The target is YbeY, an rRNA maturation RNase from the Parcubacteria group. Its site spans strands, helices and loops, mixing exposed hydrophobic side chains with charged ones.

Target sequence: MKVLVESLDARLDHLKPAVKKTAIKVAGFLKQKNVYLEVCLLPTRLMNKNVLSFPAPKGFPRPDIKGRWLGEIYLNPSYIKENGENLVFMLIHGFLHLLGYMHDKKSDRIKMQNKEKELLQFLRIKL

Starting antibody Fv: VH: EVQLVESGGGLVQPGGSLRLSCAASGFTLSDYEMHWVRQAPGKGLEWVAYISTSSGSTYYADSVKGRFTISADTSKNTAYLQMNSLRAEDTAVYYCARPLDDYDGGLSLPFQFGYWGQGTLVTVSS VL: DIQMTQSPSSLSASVGDRVTITCRASQSFSYFFAWYQQKPGKAPKLLIYSGNNLQSGVPSRFSGSRSGTDFTLTISSLQPEDFATYYCQQLYSDTITFGQGTKVEIK

In silico complex, binder last:
């Protein structure tokens, strides 16, 4: 598992180690091997939303990656905090989207929510 | 149809002031972030400033901080660039630009300029 | 300060040639990266945004790729209307930065 974590606001730099560590633990629990993930921390002026996930698009060559590129997760820690949400939960939510979990159908939502609960318990995060 | 029309360019002496206008039509200015981008003769593109019309927050390139002020008048659907203490290196064609539409209604594509005006020339010369 | 290097500065090519233009960005996130085309006396025109998304009306001979912080624009078979200057664009910190441009000329 390789994780690149960057921020577009120096005030968010202090969050990078914890986000990286959490992403590695999430991948381990989900038994993801030889995967590459990119996570961007950004302020509300650049994204007025808590999280956005871009799965690796077909037909976009990444010759620098030897494993499987999952895609990109964009997180807004200030928005998450201001709305009483949890940063780790939003990272989990974004990660599961990159793995193909959905929430547009009831059965898909239940499956995704159960996996989110398992991961929160594994990470010892209480919402 | 989305249109952006710049005006207010001209010849000005060093140390002078000039105000550029960007008249928008085909969309509501308050729904978008508006940008100014300039291009010196024979040179590349340089971003200058943007305004979040919903919050009124403004952002500037280091080269213009303290001298230029971006603003918007939503009742006239027009953005402005007030340029003070002009220097020879400010000589350029000035474009206003608007980002693409929001990706999913809550996220703008704030830096992918899908719409540009024709530009207005500012010449700073003694 | 800003570390965006676009290469080459100019190139000469024939109709039908495959052309590549490379920008080294300050960061690797595709969401904030774009390519523009500019013809003399005209405003820039958006070509590719947020990875490999083609703007409406842009032909499929234009494509993007990425290796780390190196972004590449490819024109698979150059056409007469493609003679222009091309600019990459990134967001880095609070600043939007353009590459210095690549002028594509007919040989």
């Amino acid at each position: 598992m390789k994780v690149l974590v960057e921020s577009l606001d120096a005030r968010l730099d202090h969050l990078k180690p914890a986000v990286k560590k959490t992403a590695i633990k999430v991948a381990g629990f989900l038994k993801q091997k030889n995967v590459y993930l990119e996570v961007c921390l950004l302020p509300t002026r650049l994204m007025n939303k808590n999280v956005l996930s871009f799965p690796a698009p077909k037909g976009f060559p990444r010759p620098d990656i030897k494993g499987r590129w999952l895609g990109e997760i964009y997180l807004n820690p200030s928005y998450i905090k201001e709305n009483g949400e949890n940063l780790v939960f939003m990272l989990i939510h974004g990660f599961l989207h990159l793995l193909g979990y959905m929430h547009d159908k009831k059965s898909d939502r239940i499956k995704m929510q159960n996996k989110e609960k398992e991961l929160l318990q594994f990470l010892r995060i209480k919402l | 149809e989305v249109q952006l029309v710049e005006s207010g360019g001209g010849l000005v002496q060093p140390g002078g002031s000039l105000r550029l206008s960007c008249a928008a039509s085909g969309f509501t200015l308050s729904d978008y972030e508006m940008h100014w981008v300039r291009q010196a003769p024979g040179k590349g593109l340089e971003w200058v400033a943007y305004i979040s019309t919903s919050s009124g927050s403004t952002y500037y390139a280091d080269s213009v901080k303290g001298r230029f002020t971006i603003s918007a008048d939503t009742s006239k659907n027009t953005a402005y660039l007030q340029m003070n203490s002009l220097r020879a290196e400010d000589t350029a064609v000035y474009y206003c630009a608007r980002p693409l539409d929001d990706y999913d209604g809550g996220l703008s594509l704030p830096f992918q300029f899908g719409y540009w005006g024709q530009g207005t020339l500012v010449t700073v010369s003694s | 300060d800003i570390q965006m290097t676009q290469s080459p500065s100019s190139l000469s090519a024939s109709v039908g040639d495959r052309v590549t233009i490379t920008c080294r960005a300050s960061q690797s996130f595709s969401y904030f990266f774009a390519w523009y085309q500019q013809k003399p006396g005209k405003a820039p025109k958006l070509l590719i945004y947020s990875g490999n998304n083609l703007q409406s009306g842009v032909p499929s001979r234009f494509s993007g790729s990425r290796s780390g912080t190196d972004f590449t624009l490819t024109i698979s078979s150059l056409q007469p209307e493609d003679f222009a200057t091309y600019y990459c664009q990134q967001l880095y910190s609070d600043t939007i930065t353009f590459g210095q441009g690549t002028k594509v000329e007919i040989k």

Nothing here has been measured, and all structures and effects on binding are computed predictions. H: and L: mark the binder's heavy and light chains, and target residues have no prefix. Numbering is sequential along each chain. Each step alters the template, meaning the best design so far.

Step 1 combines L:F29S and L:F32I in CDR-L1. L:F29 lies against E6, E38, V39, C40, E72 and Y74, while L:F32 covers L8, L42 and Y74. The pair is predicted to diminish binding greatly and is dropped. The variant cannot be placed reliably on the target. Smaller side chains probably leave this broad surface poorly covered, though neither substitution can be blamed alone.

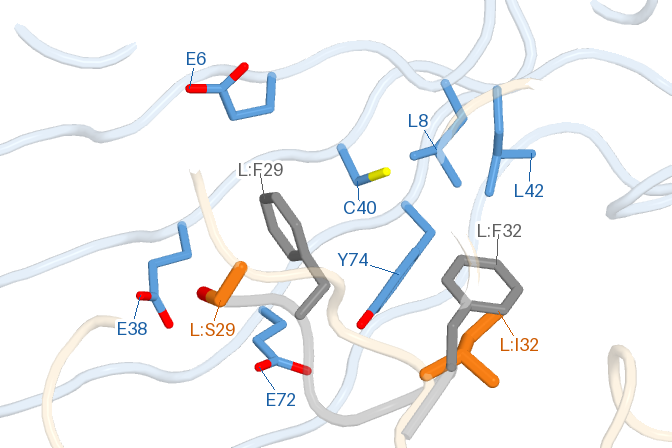
L:F29S and L:F32I overlaid on the earlier pose near E6, L8, C40 and Y74, with old side chains gray, new ones orange and target residues blue. In every panel, a dashed line is a polar contact in that particular model; the text follows the consensus of the predictions, so the two can differ.

Step 2 makes L:L91F in CDR-L3, where the leucine rests on L46. The variant ranks far lower, so leucine stays. No dependable binding geometry emerges, perhaps because the space beside L46 cannot take a larger, rigid ring.

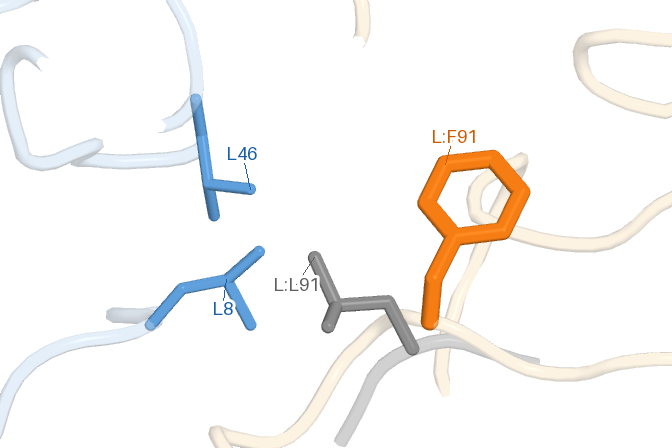
L:L91F beside L8 and L46.

Step 3 tries H:Y103V, replacing a CDR-H3 tyrosine that touches L52. Predicted binding is about the same, and the template stands. Valine finds no lasting contact, while H:L107 picks up F54. The tyrosine's packing seems either dispensable or easily compensated.

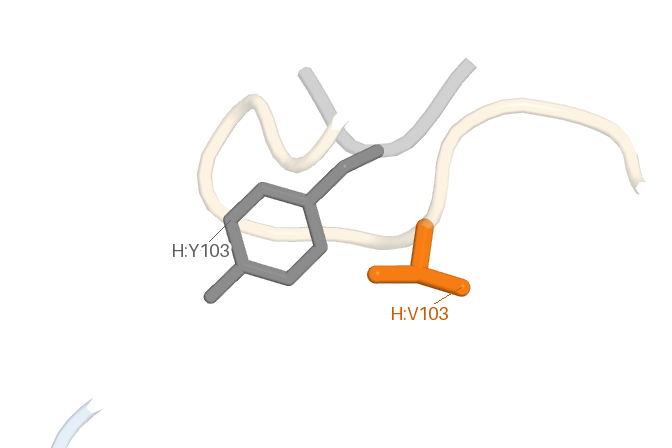
H:Y103V with the old binder overlaid on the new pose and no target residue close enough to draw.

Step 4 introduces H:L107I at another CDR-H3 position lying against L52. This is expected neither to help nor to hurt and is not kept. Isoleucine also meets L52, suggesting that this hydrophobic contact tolerates either branching pattern.

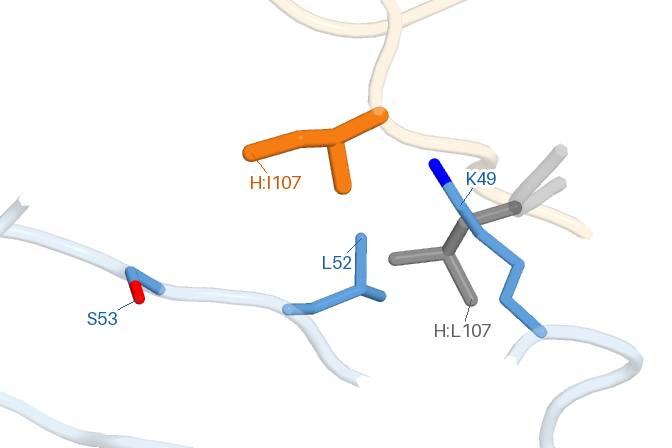
H:L107I near K49, L52 and S53, with the old binder overlaid on the new pose.

Step 5 places L:G51L in CDR-L2, where glycine only grazes F60. The variant ranks level with the template, which is retained. Leucine reaches P57, F60 and W69, but hydrogen bonds from L:N52 to the G59 backbone and between the L:R66 and P61 backbones disappear. The added packing may simply offset those losses.

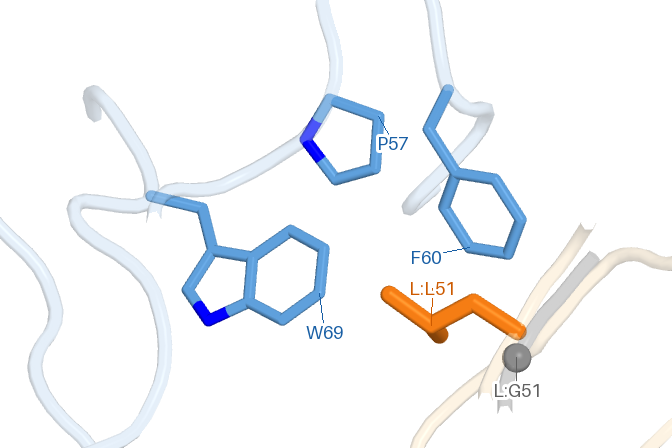
L:G51L with P57, F60 and W69.

Step 6 pairs L:Y31N in CDR-L1 with L:D94W in CDR-L3. L:Y31 leans on Y74 and hydrogen-bonds to it through the backbone, while L:D94 lies against R45 in a salt bridge. Together they are predicted to impair binding, and both are set aside. The modelled placement is too uncertain to give new contacts. Tryptophan cannot pair with the charge of R45 and asparagine offers less packing surface, so either could contribute.

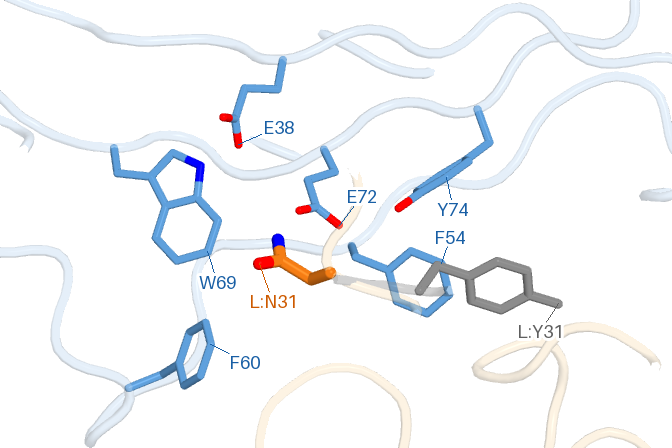
L:Y31N overlaid on the earlier pose among F54, F60, E72 and Y74.

Step 7 makes H:P110F in CDR-H3, where proline has only a glancing contact with L46. The substitution is predicted to boost binding and enters the template. Phenylalanine covers both R45 and L46. H:Y103 gains a hydrogen bond to the R45 backbone and contact with N48, and the H:G106 backbone bonds to that of N48. Meanwhile L:Y31 loses its hold on Y74, and L:R66 its salt bridge to E72. The likely benefit is fuller burial of the target helix, possibly aided by freeing the loop from proline's constraint.

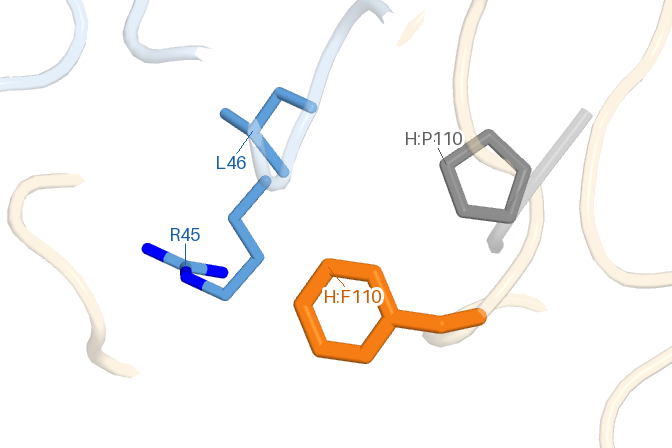
H:P110F beside R45 and L46.

Step 8 combines L:F29R and L:F32D. L:F29 still spans the strands around C40, and L:F32 now touches L46 as well as L8, L42 and Y74. These substitutions are expected to hurt badly and are discarded. No reliable complex is predicted. As in step 1, removing both rings probably strips away central packing, here with the possible added cost of burying charges.

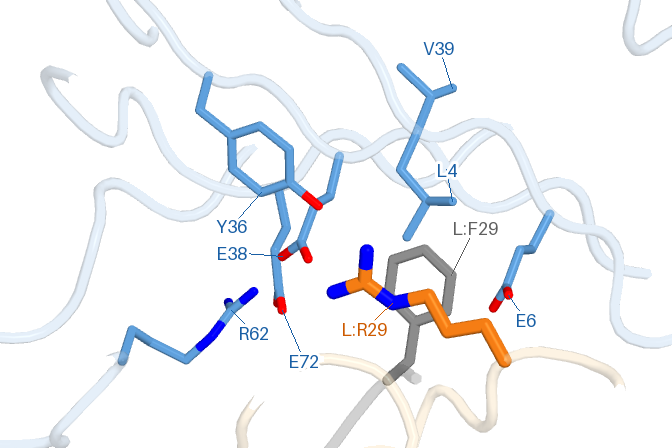
L:F29R overlaid on the earlier pose near E6, E38, R62 and E72.

Step 9 tries L:S93R in CDR-L3, where serine just brushes L8 and A10. The design ranks higher and becomes the template. Arginine lies along A10 and forms a salt bridge with D13. Its length and charge apparently engage an acidic residue beyond serine's reach.

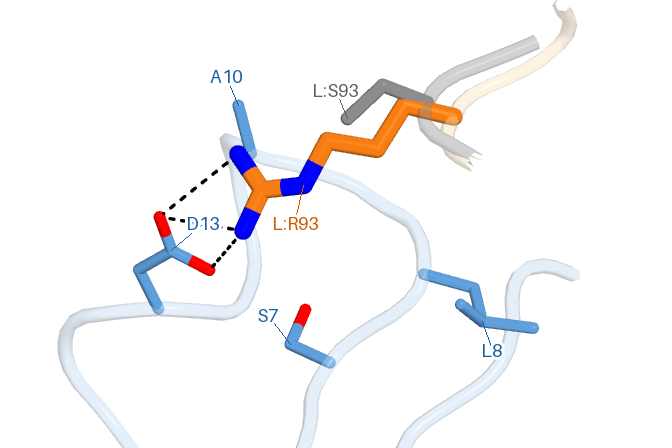
L:S93R with S7, L8, A10 and D13.

Step 10 joins L:Y31R with L:D94E. In this template the tyrosine hardly meets Y74, and the aspartate pairs with R45. The combination is predicted to improve binding, and both substitutions carry forward. L:R31 lies against F54 and Y74 and forms a salt bridge with E72. L:E94 keeps the R45 bridge and adds packing there, although it approaches the like-charged D9. A backbone hydrogen bond appears between L:R93 and L8, while H:Y103 and H:G106 let go of N48. Arginine plausibly suits its aromatic and acidic surroundings, but this step alone cannot divide the credit.

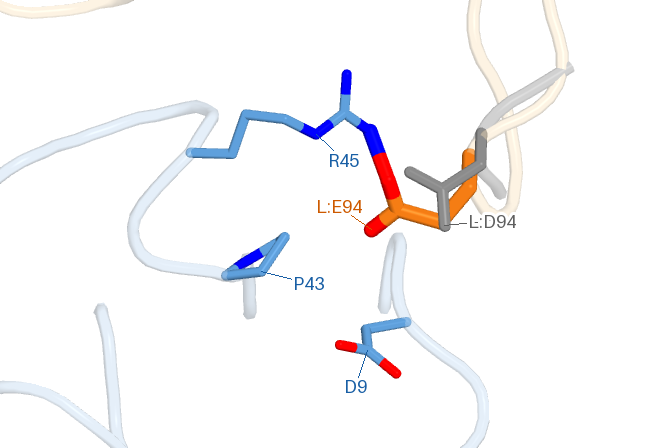
L:D94E near D9, P43 and R45.

Step 11 makes L:R31Q, replacing the arginine that contacts F54, Y74 and E72. It is expected to hurt, so the template is unchanged. Glutamine retains only Y74. H:F110 also slips off R45, and L:R93 loses its backbone bond to L8. A neutral amide may suit this patch less well, though the cost could lie partly in those more distant losses.

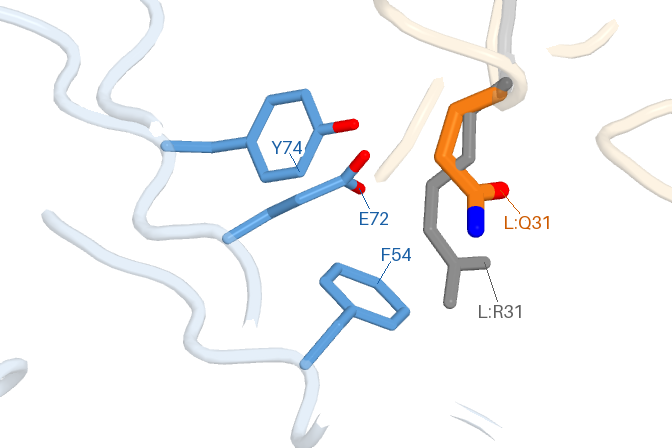
L:R31Q with F54, E72 and Y74.

Step 12 applies the reversion L:E94D to the glutamate that sits near D9 and both packs and pairs with R45. The ranking hardly moves, and glutamate stays. Aspartate keeps the salt bridge and avoids D9, but the packing on R45 and the backbone bond from L:R93 to L8 are lost. Either acid seems adequate, which points to L:Y31R as the main source of the gain in step 10.

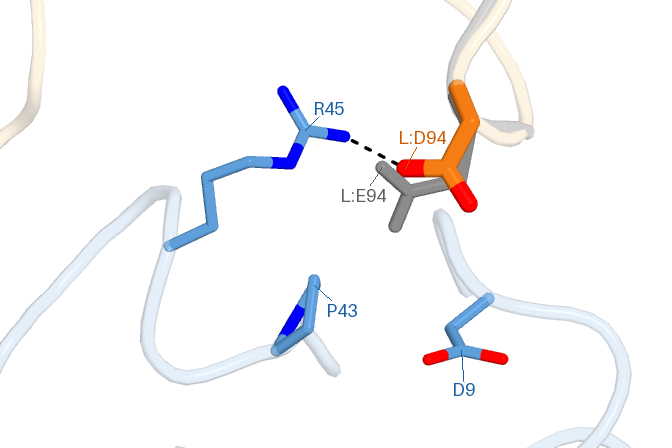
L:E94D near D9, P43 and R45.

Step 13 combines H:Y103W and H:G105Q in CDR-H3. The tyrosine by now has no stable partner, and the glycine only skims K49, L52 and F54. Little change in binding is predicted, and neither is adopted. Tryptophan meets L46, M47 and N48, glutamine reaches F54, and H:G106 regains its backbone bond to N48, while L:F32 loses L46. The added contacts do not explain the flat result.

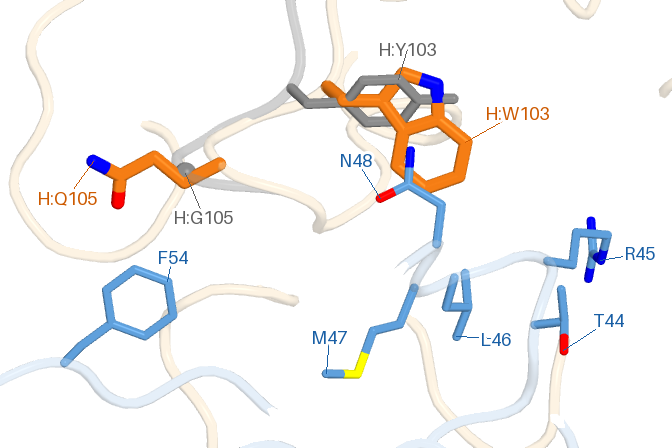
H:Y103W and H:G105Q with L46, M47, N48 and F54.

Step 14 introduces L:R31L where arginine lies across F54 and Y74 and pairs with E72. This is predicted to diminish binding, and arginine remains. Leucine touches Y74 alone. H:G106 recovers its bond to N48, but H:L107 loses Y74, H:F110 loses R45, and L:R93 loses its backbone bond to L8. A purely aliphatic side chain appears to be a poor match so near an acid.

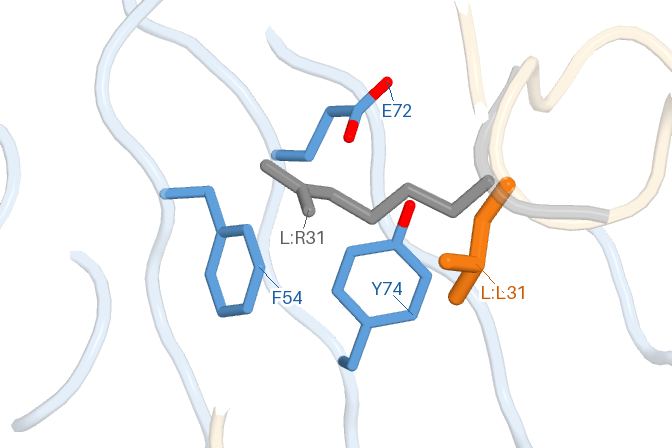
L:R31L with F54, E72 and Y74.

Step 15 makes L:Y92G, removing a CDR-L3 ring that rests on L8. The variant ranks about the same, leaving the template in place. Glycine merely brushes R45, but L:R93 takes over packing on L8 and trades its backbone bond there for one to R45. L:E94 is no longer close to D9, and H:F110 loses R45. This rearrangement may compensate for the missing ring.

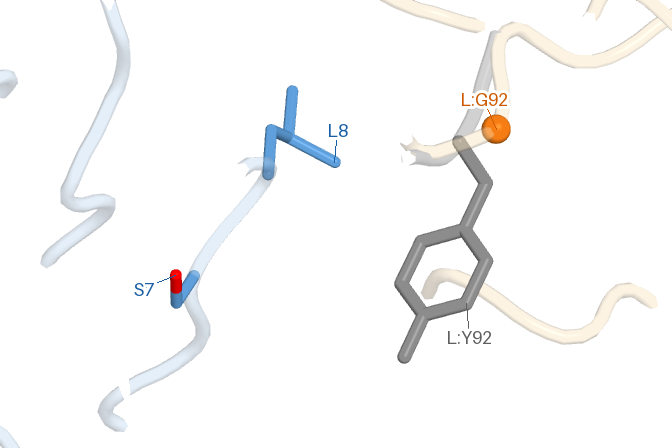
L:Y92G beside S7 and L8.

Step 16 tries L:R31H, again replacing the arginine that engages F54, Y74 and E72. Predicted binding is essentially unchanged, and the template keeps arginine. Histidine only grazes Y74, while L:E94 gains a salt bridge with R11. That bridge may compensate, but the local contacts do not explain why histidine fares better than glutamine or leucine. A salt bridge from this position to E72 is apparently not essential.

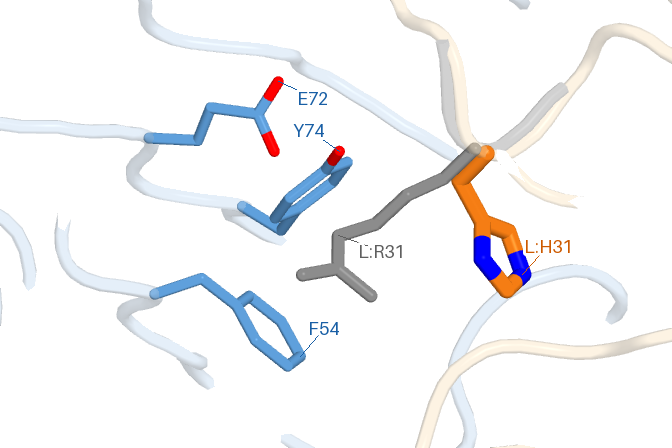
L:R31H with F54, E72 and Y74.

The best design is the template from step 10, which carries H:P110F, L:Y31R, L:S93R and L:D94E. It ranks far higher than the start, and its interface is predicted with confidence.

Final sequence: VH: EVQLVESGGGLVQPGGSLRLSCAASGFTLSDYEMHWVRQAPGKGLEWVAYISTSSGSTYYADSVKGRFTISADTSKNTAYLQMNSLRAEDTAVYYCARPLDDYDGGLSLFFQFGYWGQGTLVTVSS VL: DIQMTQSPSSLSASVGDRVTITCRASQSFSRFFAWYQQKPGKAPKLLIYSGNNLQSGVPSRFSGSRSGTDFTLTISSLQPEDFATYYCQQLYRETITFGQGTKVEIK

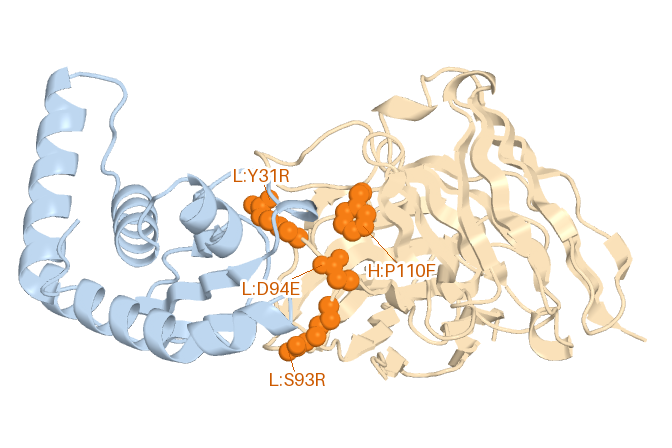
The whole final complex, with the target pale blue, the binder pale orange and the side chains that differ from the start as orange spheres.

For this target, the predictions favor a hydrophobic center with complementary charges around it. The rings of L:F29 and L:F32 cover the surface around L8, C40, L42 and Y74, although they were only ever replaced together. The helix bearing R45 and L46 is best served, among the options tried, by phenylalanine at H:110 and leucine at L:91. Nearby, H:107 accepts leucine or isoleucine against L52.

Around that center, the predictions favor arginine at L:93 to reach D13 and either acid at L:94 to meet R45. At L:31, facing F54, E72 and Y74, they favor arginine, with histidine comparable. The framework stretch from L:S65 to L:G68 also contacts the target loop from F60 to D64, but its side-chain needs are untested.

The changes to avoid are replacing both CDR-L1 phenylalanines with smaller or charged residues, phenylalanine at L:91, glutamine or leucine at L:31, and L:Y31N combined with L:D94W. Extra bulk at L:51, or at H:103 and H:105 together, adds contacts without improving predicted binding.